User: The target is a TIGR02444 family protein: MKHVLAYIGRHRHSMAMSQDSLPENDTFRQFCLTLYEAEGVEEACLDLQDRFDLDVTLILMCCWVGQHGVRLSPESLAQAEQSIKPWRETAIDPIRALRRRLKEAVGPIDPERAASVRDLIKQAELAAEFVQMDHLLLLLEHLPGRDARMAERAGIVRGNLLRYTAIKGVETDRLPRTALEALVAQTVRPLYQDEEIDDGIDTETIDTGPKDSKS

The starting nanobody, numbered sequentially along its chain, is: QVQLVESGGGSAQPGGSLRLSCAVSGSIYFVLGMGWFRQAPGKQRELVARINGLDGETNYADSVKGRFTISRDNGWNTVYLQSNSLKPEDSAVYYCNVKLISISNRESYDYWGQGTQVTVSS

Predicted complex (target, then binder):
Amino acid sequence: MKHVLAYIGRHRHSMAMSQDSLPENDTFRQFCLTLYEAEGVEEACLDLQDRFDLDVTLILMCCWVGQHGVRLSPESLAQAEQSIKPWRETAIDPIRALRRRLKEAVGPIDPERAASVRDLIKQAELAAEFVQMDHLLLLLEHLPGRDARMAERAGIVRGNLLRYTAIKGVETDRLPRTALEALVAQTVRPLYQDEEIDDGIDTETIDTGPKDSKS
Amino acid sequence: QVQLVESGGGSAQPGGSLRLSCAVSGSIYFVLGMGWFRQAPGKQRELVARINGLDGETNYADSVKGRFTISRDNGWNTVYLQSNSLKPEDSAVYYCNVKLISISNRESYDYWGQGTQVTVSS
């Protein structure tokens, strides 16, 4: 117990004063956007949410840490789910429900004035999502496993997603395999496609010709 | 809670330069894009330059290509517009814009600054 508390304290202090924090908020932001816009991913996330009550932010976190080589235990996933559930139920879900209901006309209320109120509700919903994502980053950012080989990362992502479905009670014969494989494939696709070939040695020549650049 | 504050506007001579900055405060995720718009008196607000949040590609209005350069810091906390070879027709109020998206729905969210005046002598 003593060593665990010292470890936690050391990591917290390092995150506040160190560049070793992982993953950074900015990088996770771009990952989530890139993944969610990829073919089949939104459909997969909605399928998991609607059929099995998985939280989309936790789905994306499973992918994010998994592609960094982090294996989430069932205990870590249960802890993450339990920590965000009260926030989702208290803030996110009620705000989202109100936003959806305001999409339709509300009796004789001026539609333009109602739309202005709806815009504020939309902003509140987004802010509440960001609070949840910040919390998940803080909870999971210091887990070990960042140096897994590229070939292993698809399996780690898949394992994280499968364990999340398991803690949510999804039976093996009901596993949404198409949705899970879409998430895995799109999560690791940029790693393989963006992997550089080691041939940059011939691009170092500087040409000081008359039209070197434009400003 | 997301707030955008422009700076760097002012007066310039024809052929001169200005560097506009936009500071973004608040927690932001899922940036679809950031950019600069401008509005001259009696005209509609028009795009000047934009950085795509997904792939980082830049897009410029034809009237500023080759003269203006948009850039940003790594954290999307600041976006810049380097405005060179300024012309009287570049005179306008310049607005910073950030477009965000929610991952749990498909709604986009536009945030705008208060604007900064750029005036180029005729």

All structures and effects on binding here are computational predictions, not measurements.

With lysine in place of Leu32 in CDR1, how does the binder compare with the starting design?

Expert: It is predicted to bind better. Leucine rests against the target's Leu33, whereas lysine forms a salt bridge with its Glu37, which plausibly explains the gain. The binder also shifts, bringing its Ile101 against both residues. This variant becomes the current lead.

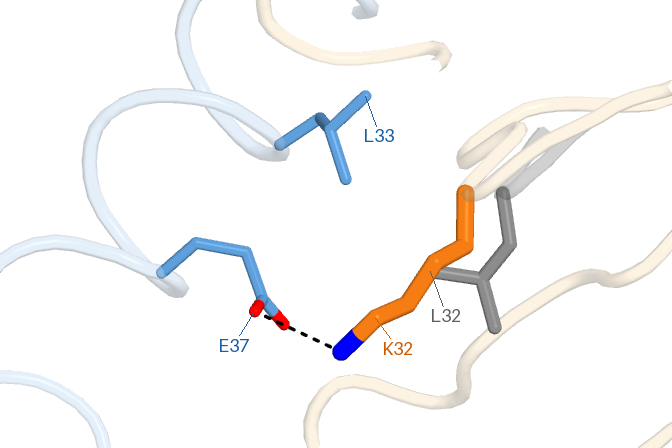
Lysine (orange) in place of Leu32 (gray), with the target's Leu33 and Glu37 in blue. Only one of the repeated predictions is pictured each time, with dashes for its possible hydrogen bonds; the description keeps to bonds found in a majority of the models.

User: Is the version with serine in place of Asn52 and leucine in place of Ile101 a better binder than the current lead?

Expert: No, they are predicted to be on par, so neither change is kept. Position 52 in CDR2 makes no lasting contact either way. In CDR3, Leu101 still touches the target's Leu33 and trades Glu37 for Tyr36, while the binder's Tyr29 loses some contacts.

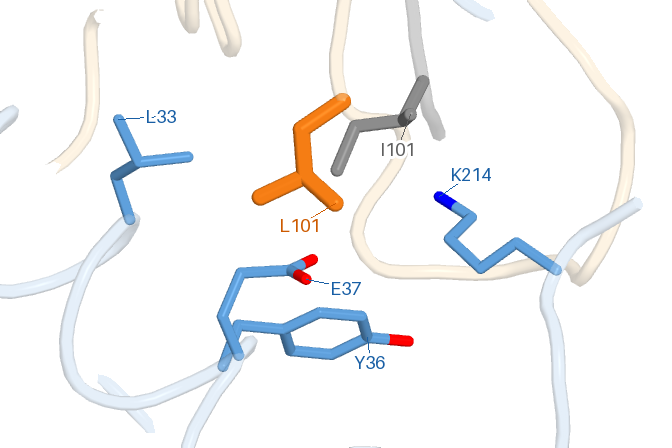
Leucine in place of Ile101, near the target's Leu33, Tyr36 and Glu37.

User: With phenylalanine in place of Tyr29 and leucine in place of Lys32, does the binder become less sticky?

Expert: Yes, far less sticky by prediction, and the lead stands. These CDR1 changes remove the tyrosine that hydrogen-bonds to the target's Asp134 and the charge that pairs with its Glu37. Either loss could matter, but the variant cannot be placed reliably on the target.

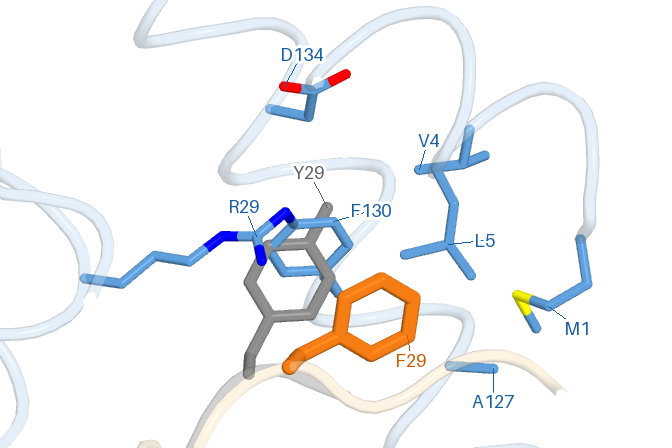
Phenylalanine in place of Tyr29, with target residues including Arg29, Phe130 and Asp134.

User: Evaluate the effect of phenylalanine in place of Tyr111 on affinity.

Expert: Predicted affinity decreases sharply, so tyrosine stays. This CDR3 residue lies against the target's Gln123 and Leu126, while phenylalanine holds no stable contact. The binder's Ser108 also loses its backbone hydrogen bond to the target's Lys122. The hydroxyl may help position the loop, though it shows no hydrogen bond to the target.

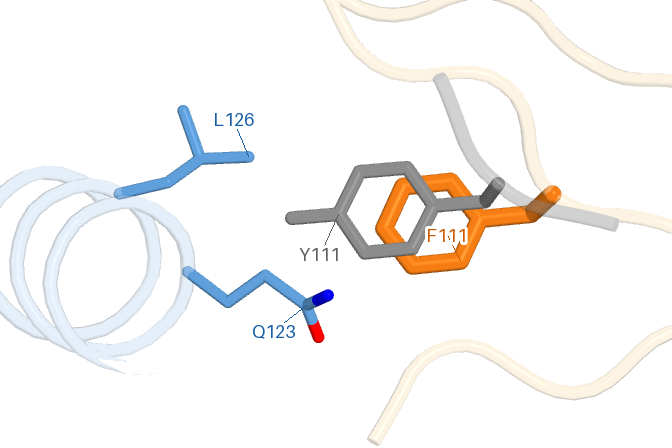
Phenylalanine in place of Tyr111, with the target's Gln123 and Leu126.

User: With tryptophan in place of Ser27 and lysine in place of Ile101, how does the binder compare with the current lead?

Expert: It is expected to bind worse, and both changes are dropped. Where serine only grazes the target, tryptophan covers its Ala127, Phe130 and Val131, and Lys101 gains a salt bridge to the target's Glu42. However, the binder's Tyr29 and Ile103 lose hydrogen bonds, so the new contacts may come at the expense of the existing fit.

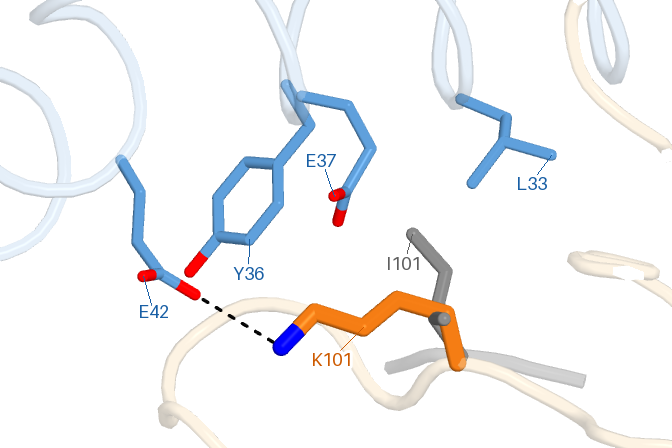
Lysine in place of Ile101, with the target's Leu33, Tyr36, Glu37 and Glu42.

User: Does asparagine in place of Ser27, together with phenylalanine in place of Tyr109, make a better binder?

Expert: No, it is modelled as a poorer binder, leaving the lead unchanged. Asn27 gains a hydrogen bond to the target's Asp134. In CDR3, Phe109 stays against the target's Lys122 but leaves its Leu126. That lost hydrophobic contact may outweigh the new bond, although the changes are not separated.

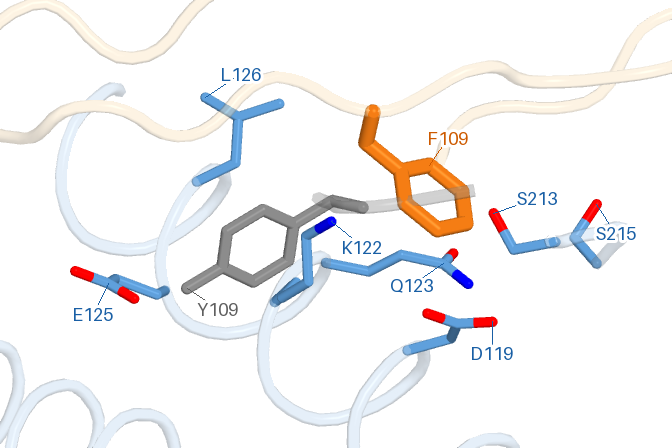
Phenylalanine in place of Tyr109, with target residues including Lys122, Gln123 and Leu126.

User: With valine in place of Tyr29 and tryptophan in place of Ser102, is the binder less sticky?

Expert: Yes, it is computed to be much less sticky, so neither is kept. Valine still meets the target's Arg29 and Phe130 but gives up Met133, Asp134 and Leu137. Tryptophan retains serine's hydrogen bond to the target's Glu129 and spreads over its Leu126, Phe130 and Met133. Meanwhile the binder's Leu100 loses contact with that patch, suggesting that the large ring displaces a neighbour.

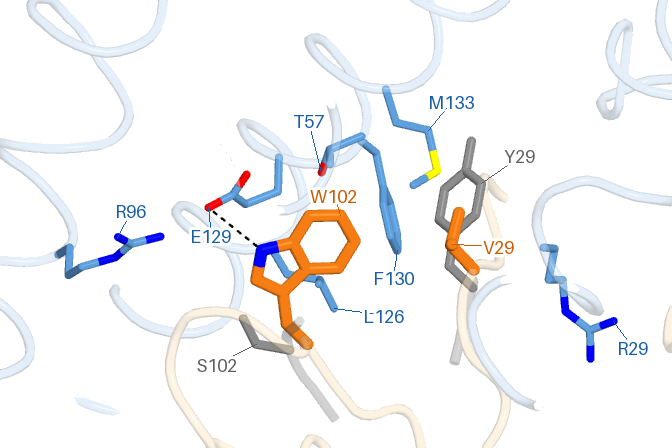
Valine in place of Tyr29 and tryptophan in place of Ser102, with target residues including Arg29, Glu129 and Phe130.

User: What do tyrosine in place of Phe30 and glycine in place of Asn105 do to affinity?

Expert: Predicted affinity falls steeply, and the lead is retained. Phe30 sits against the target's Cys32, Leu33 and Met133, a nonpolar spot that may resist a hydroxyl. Glycine removes a side chain that touches the target's Arg99 and hydrogen-bonds to its Glu125, and could loosen CDR3. Without a dependable model of the complex, both explanations are tentative.

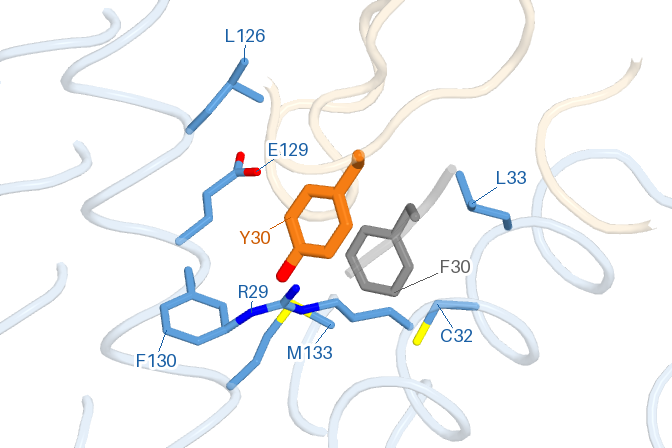
Tyrosine in place of Phe30, with target residues including Cys32, Leu33 and Met133.

User: With glycine in place of Tyr29 and leucine in place of Ile101, how does binding compare?

Expert: The variant is predicted to bind better and becomes the current lead. Glycine gives up tyrosine's broad contacts and only brushes the target's Phe130, while leucine nestles against its Cys32, Leu33 and Tyr36. The binder resettles, its Val2 reaching the target's Gln123 and its Ser102 losing the bond to the target's Glu129. Leu101 brings no gain alongside Ser52, so removing the tyrosine may be what permits this fit, but glycine is not tested alone.

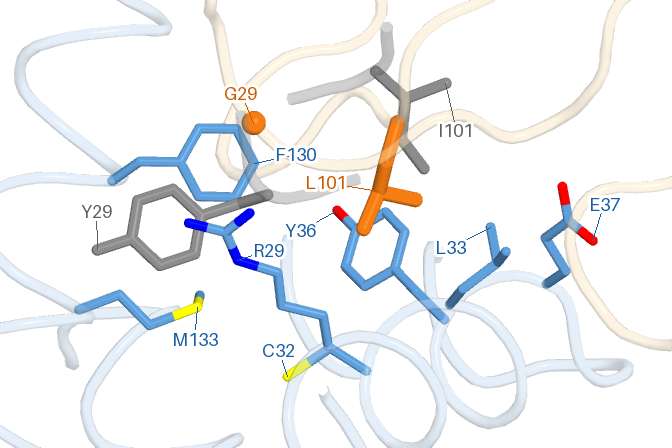
Leucine in place of Ile101 and glycine in place of Tyr29, with target residues including Cys32, Leu33, Tyr36 and Phe130.

User: Is the version with tyrosine in place of Leu100 and tryptophan in place of Glu107 a better binder?

Expert: No, it is a far poorer binder in the prediction and is set aside. Glu107 in CDR3 forms salt bridges with the target's Arg99, Arg118 and Lys122. Tryptophan lies along the target's Lys122, Glu125 and Leu126 but offers no charge. Tyr100 hardly reaches the target's Leu126, where leucine rests, and the binder shifts. Lost charge pairing is a likely contributor.

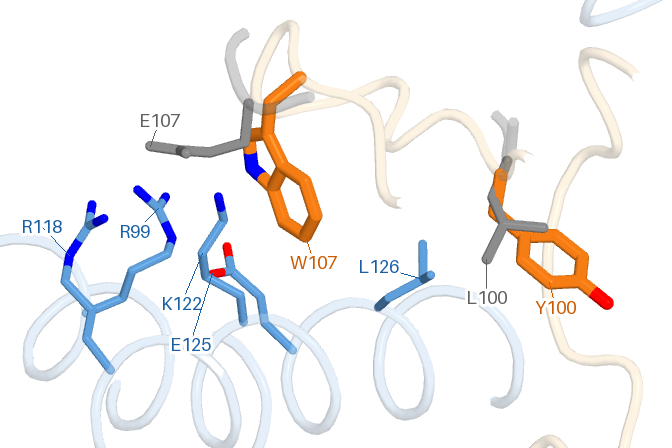
Tryptophan in place of Glu107 and tyrosine in place of Leu100, with target residues including Arg99, Arg118, Lys122 and Leu126.

User: Does aspartate in place of Arg106 make the binder less sticky?

Expert: Yes, it is predicted to be far less sticky, so arginine stays. In the lead, this CDR3 residue pairs with the target's Glu42 and leans on its Leu46. Aspartate is shorter and would probably be repelled by that glutamate, though no reliable bound arrangement emerges.

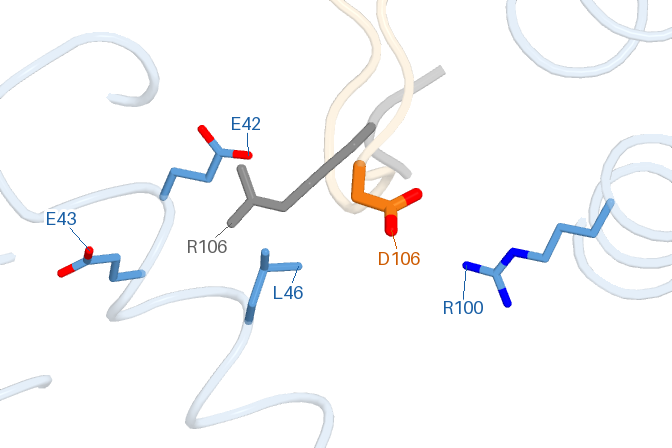
Aspartate in place of Arg106, with the target's Glu42, Glu43, Leu46 and Arg100.

User: Evaluate the effect on affinity of leucine in place of Lys32 by itself.

Expert: Computed affinity decreases greatly, and lysine is kept. Leucine still touches the target's Glu37 but loses both the salt bridge and the contact with its Leu33. This single change supports the idea that a positive charge matters here.

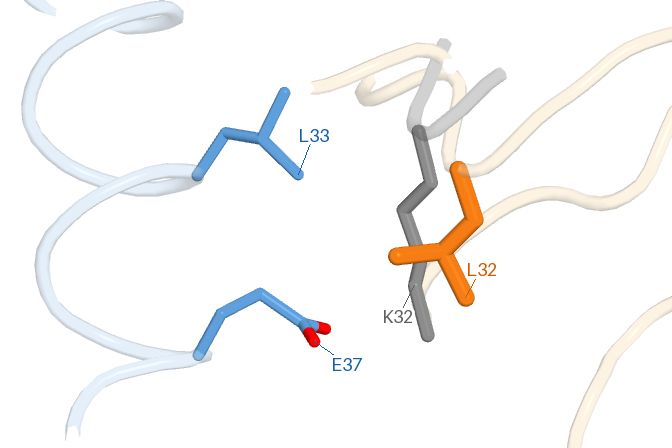
Leucine in place of Lys32, with the target's Leu33 and Glu37.

User: With serine in place of Gly56 and threonine in place of Ser108, how does the binder compare with the current lead?

Expert: It is expected to bind better, and both changes enter the current lead. Position 56 in CDR2 has no persistent target contact before or after. Thr108 in CDR3 keeps the backbone hydrogen bond to the target's Lys122, and the binder's Ser104 gains packing against the target's Glu129. These small differences do not clearly explain the gain.

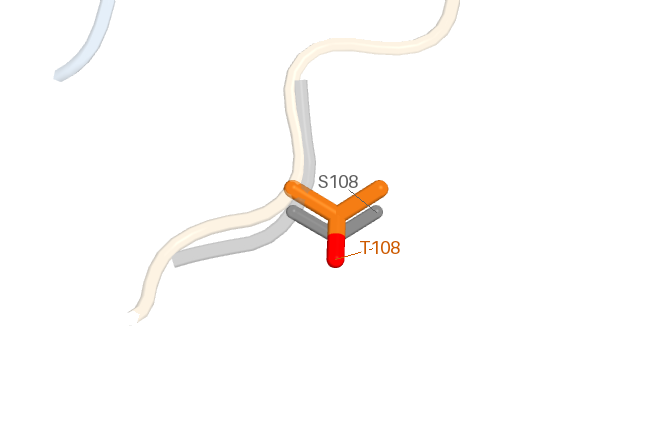
Threonine in place of Ser108, with no target residue close enough to draw.

User: Is the variant with arginine in place of Gly29 and glutamate in place of Ile103 a better binder?

Expert: No, it is predicted to be much poorer, so the lead holds. Ile103 in CDR3 fits against the target's Tyr36, Glu129 and Phe130, where glutamate would face aromatic rings and a like charge. Arginine adds bulk and charge where glycine just skims that Phe130. Either could disrupt the fit, but the variant's placement is uncertain.

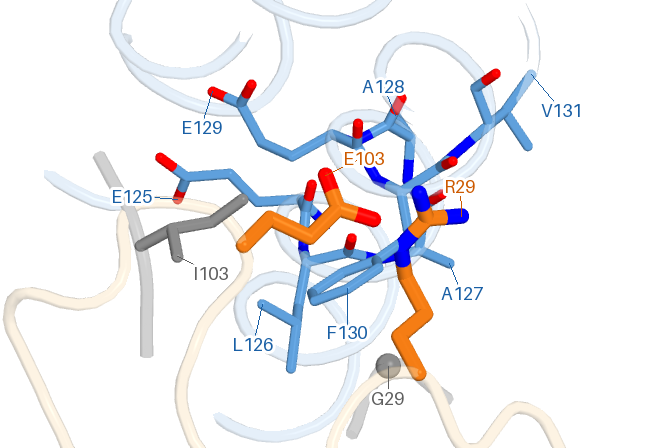
Glutamate in place of Ile103 and arginine in place of Gly29, laid onto the earlier design's pose, with target residues including Glu129 and Phe130.

User: With glycine in place of Lys32, does the binder become less sticky?

Expert: Yes, far less sticky according to the prediction, and Lys32 remains. No trustworthy complex is modelled, but glycine has no side chain to reach the target's Leu33 or pair with its Glu37. As with leucine, the missing salt bridge is a plausible cause.

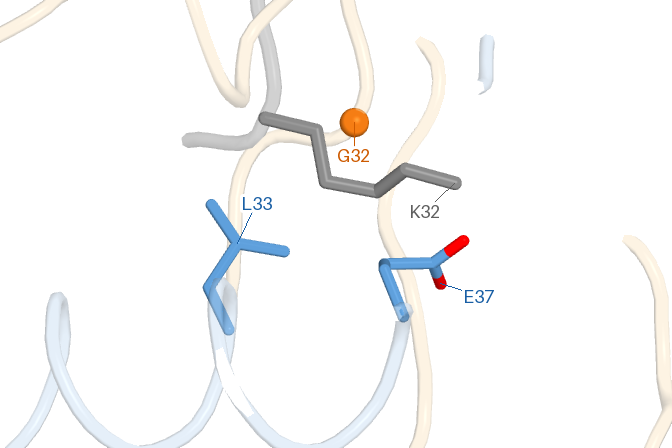
Glycine in place of Lys32, with the target's Leu33 and Glu37.

User: How do arginine in place of Ser102 and asparagine in place of Glu107 affect affinity?

Expert: Predicted affinity drops sharply, and neither change is adopted. Ser102 only lightly touches the target's Tyr36 and Leu126, and arginine, like tryptophan, may be too large there. Asparagine lacks the charge that pairs with the target's Arg99, Arg118 and Lys122. The new contacts cannot be established, nor each change's share of the loss.

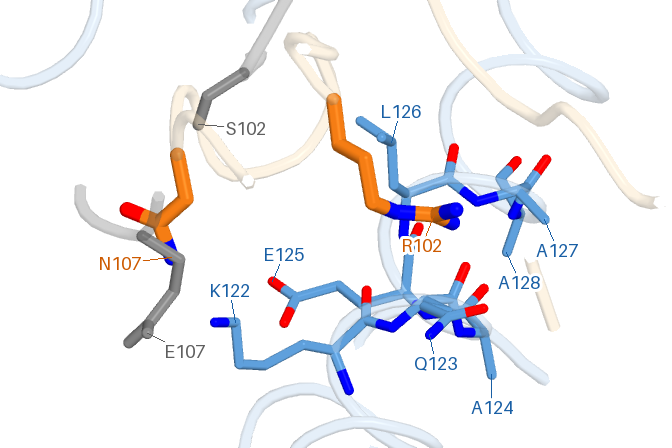
Asparagine in place of Glu107 and arginine in place of Ser102, laid onto the earlier design's pose, with target residues including Lys122, Glu125 and Leu126.

User: Which design is best overall?

Expert: The current lead, predicted to bind far better than the start, carries Gly29, Lys32, Ser56, Leu101 and Thr108: QVQLVESGGGSAQPGGSLRLSCAVSGSIGFVKGMGWFRQAPGKQRELVARINGLDSETNYADSVKGRFTISRDNGWNTVYLQSNSLKPEDSAVYYCNVKLLSISNRETYDYWGQGTQVTVSS

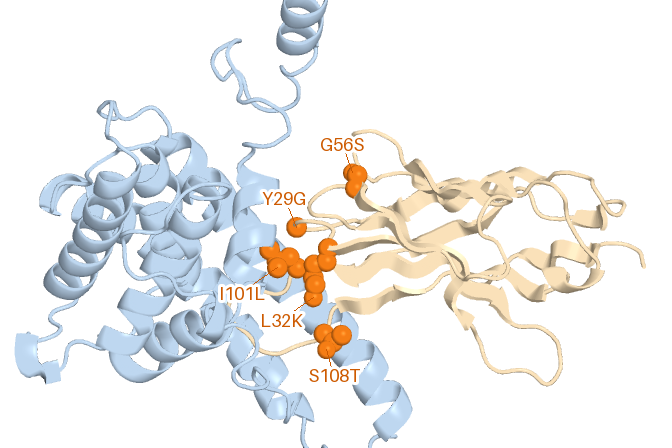
The whole final complex, with the target pale blue, the binder pale orange and side chains that differ from the start as orange spheres.

User: What does this target want from a binder?

Expert: The predictions favor matched charges around a hydrophobic centre. The clearest case is the binder's Lys32 opposite the target's Glu37. Arginine is much preferred to aspartate at binder position 106, although in the final design it contacts the target's Leu46 without the Glu42 salt bridge. Paired changes also suggest keeping Glu107 against the target's Arg99, Arg118 and Lys122.

In the centre, the binder's nonpolar Phe30, Leu101 and Ile103 cover the helical surface around the target's Cys32, Leu33, Tyr36 and Phe130. The binder's Leu100 and Tyr109 meet the target's Leu126, and position 111 favors tyrosine against the target's Gln123. The binder's small polar Ser104 and Asn105 hydrogen-bond to the target's Glu129 and Glu125, respectively.

The predictions disfavor removing or reversing those charges and taking the hydroxyl from the binder's Tyr111. Less certainly, since the changes come in pairs, they favor glycine at binder position 29 and disfavor bulk at 102, an acid at 103 and phenylalanine at 109. Extra contacts from a larger side chain do not by themselves mean better predicted binding.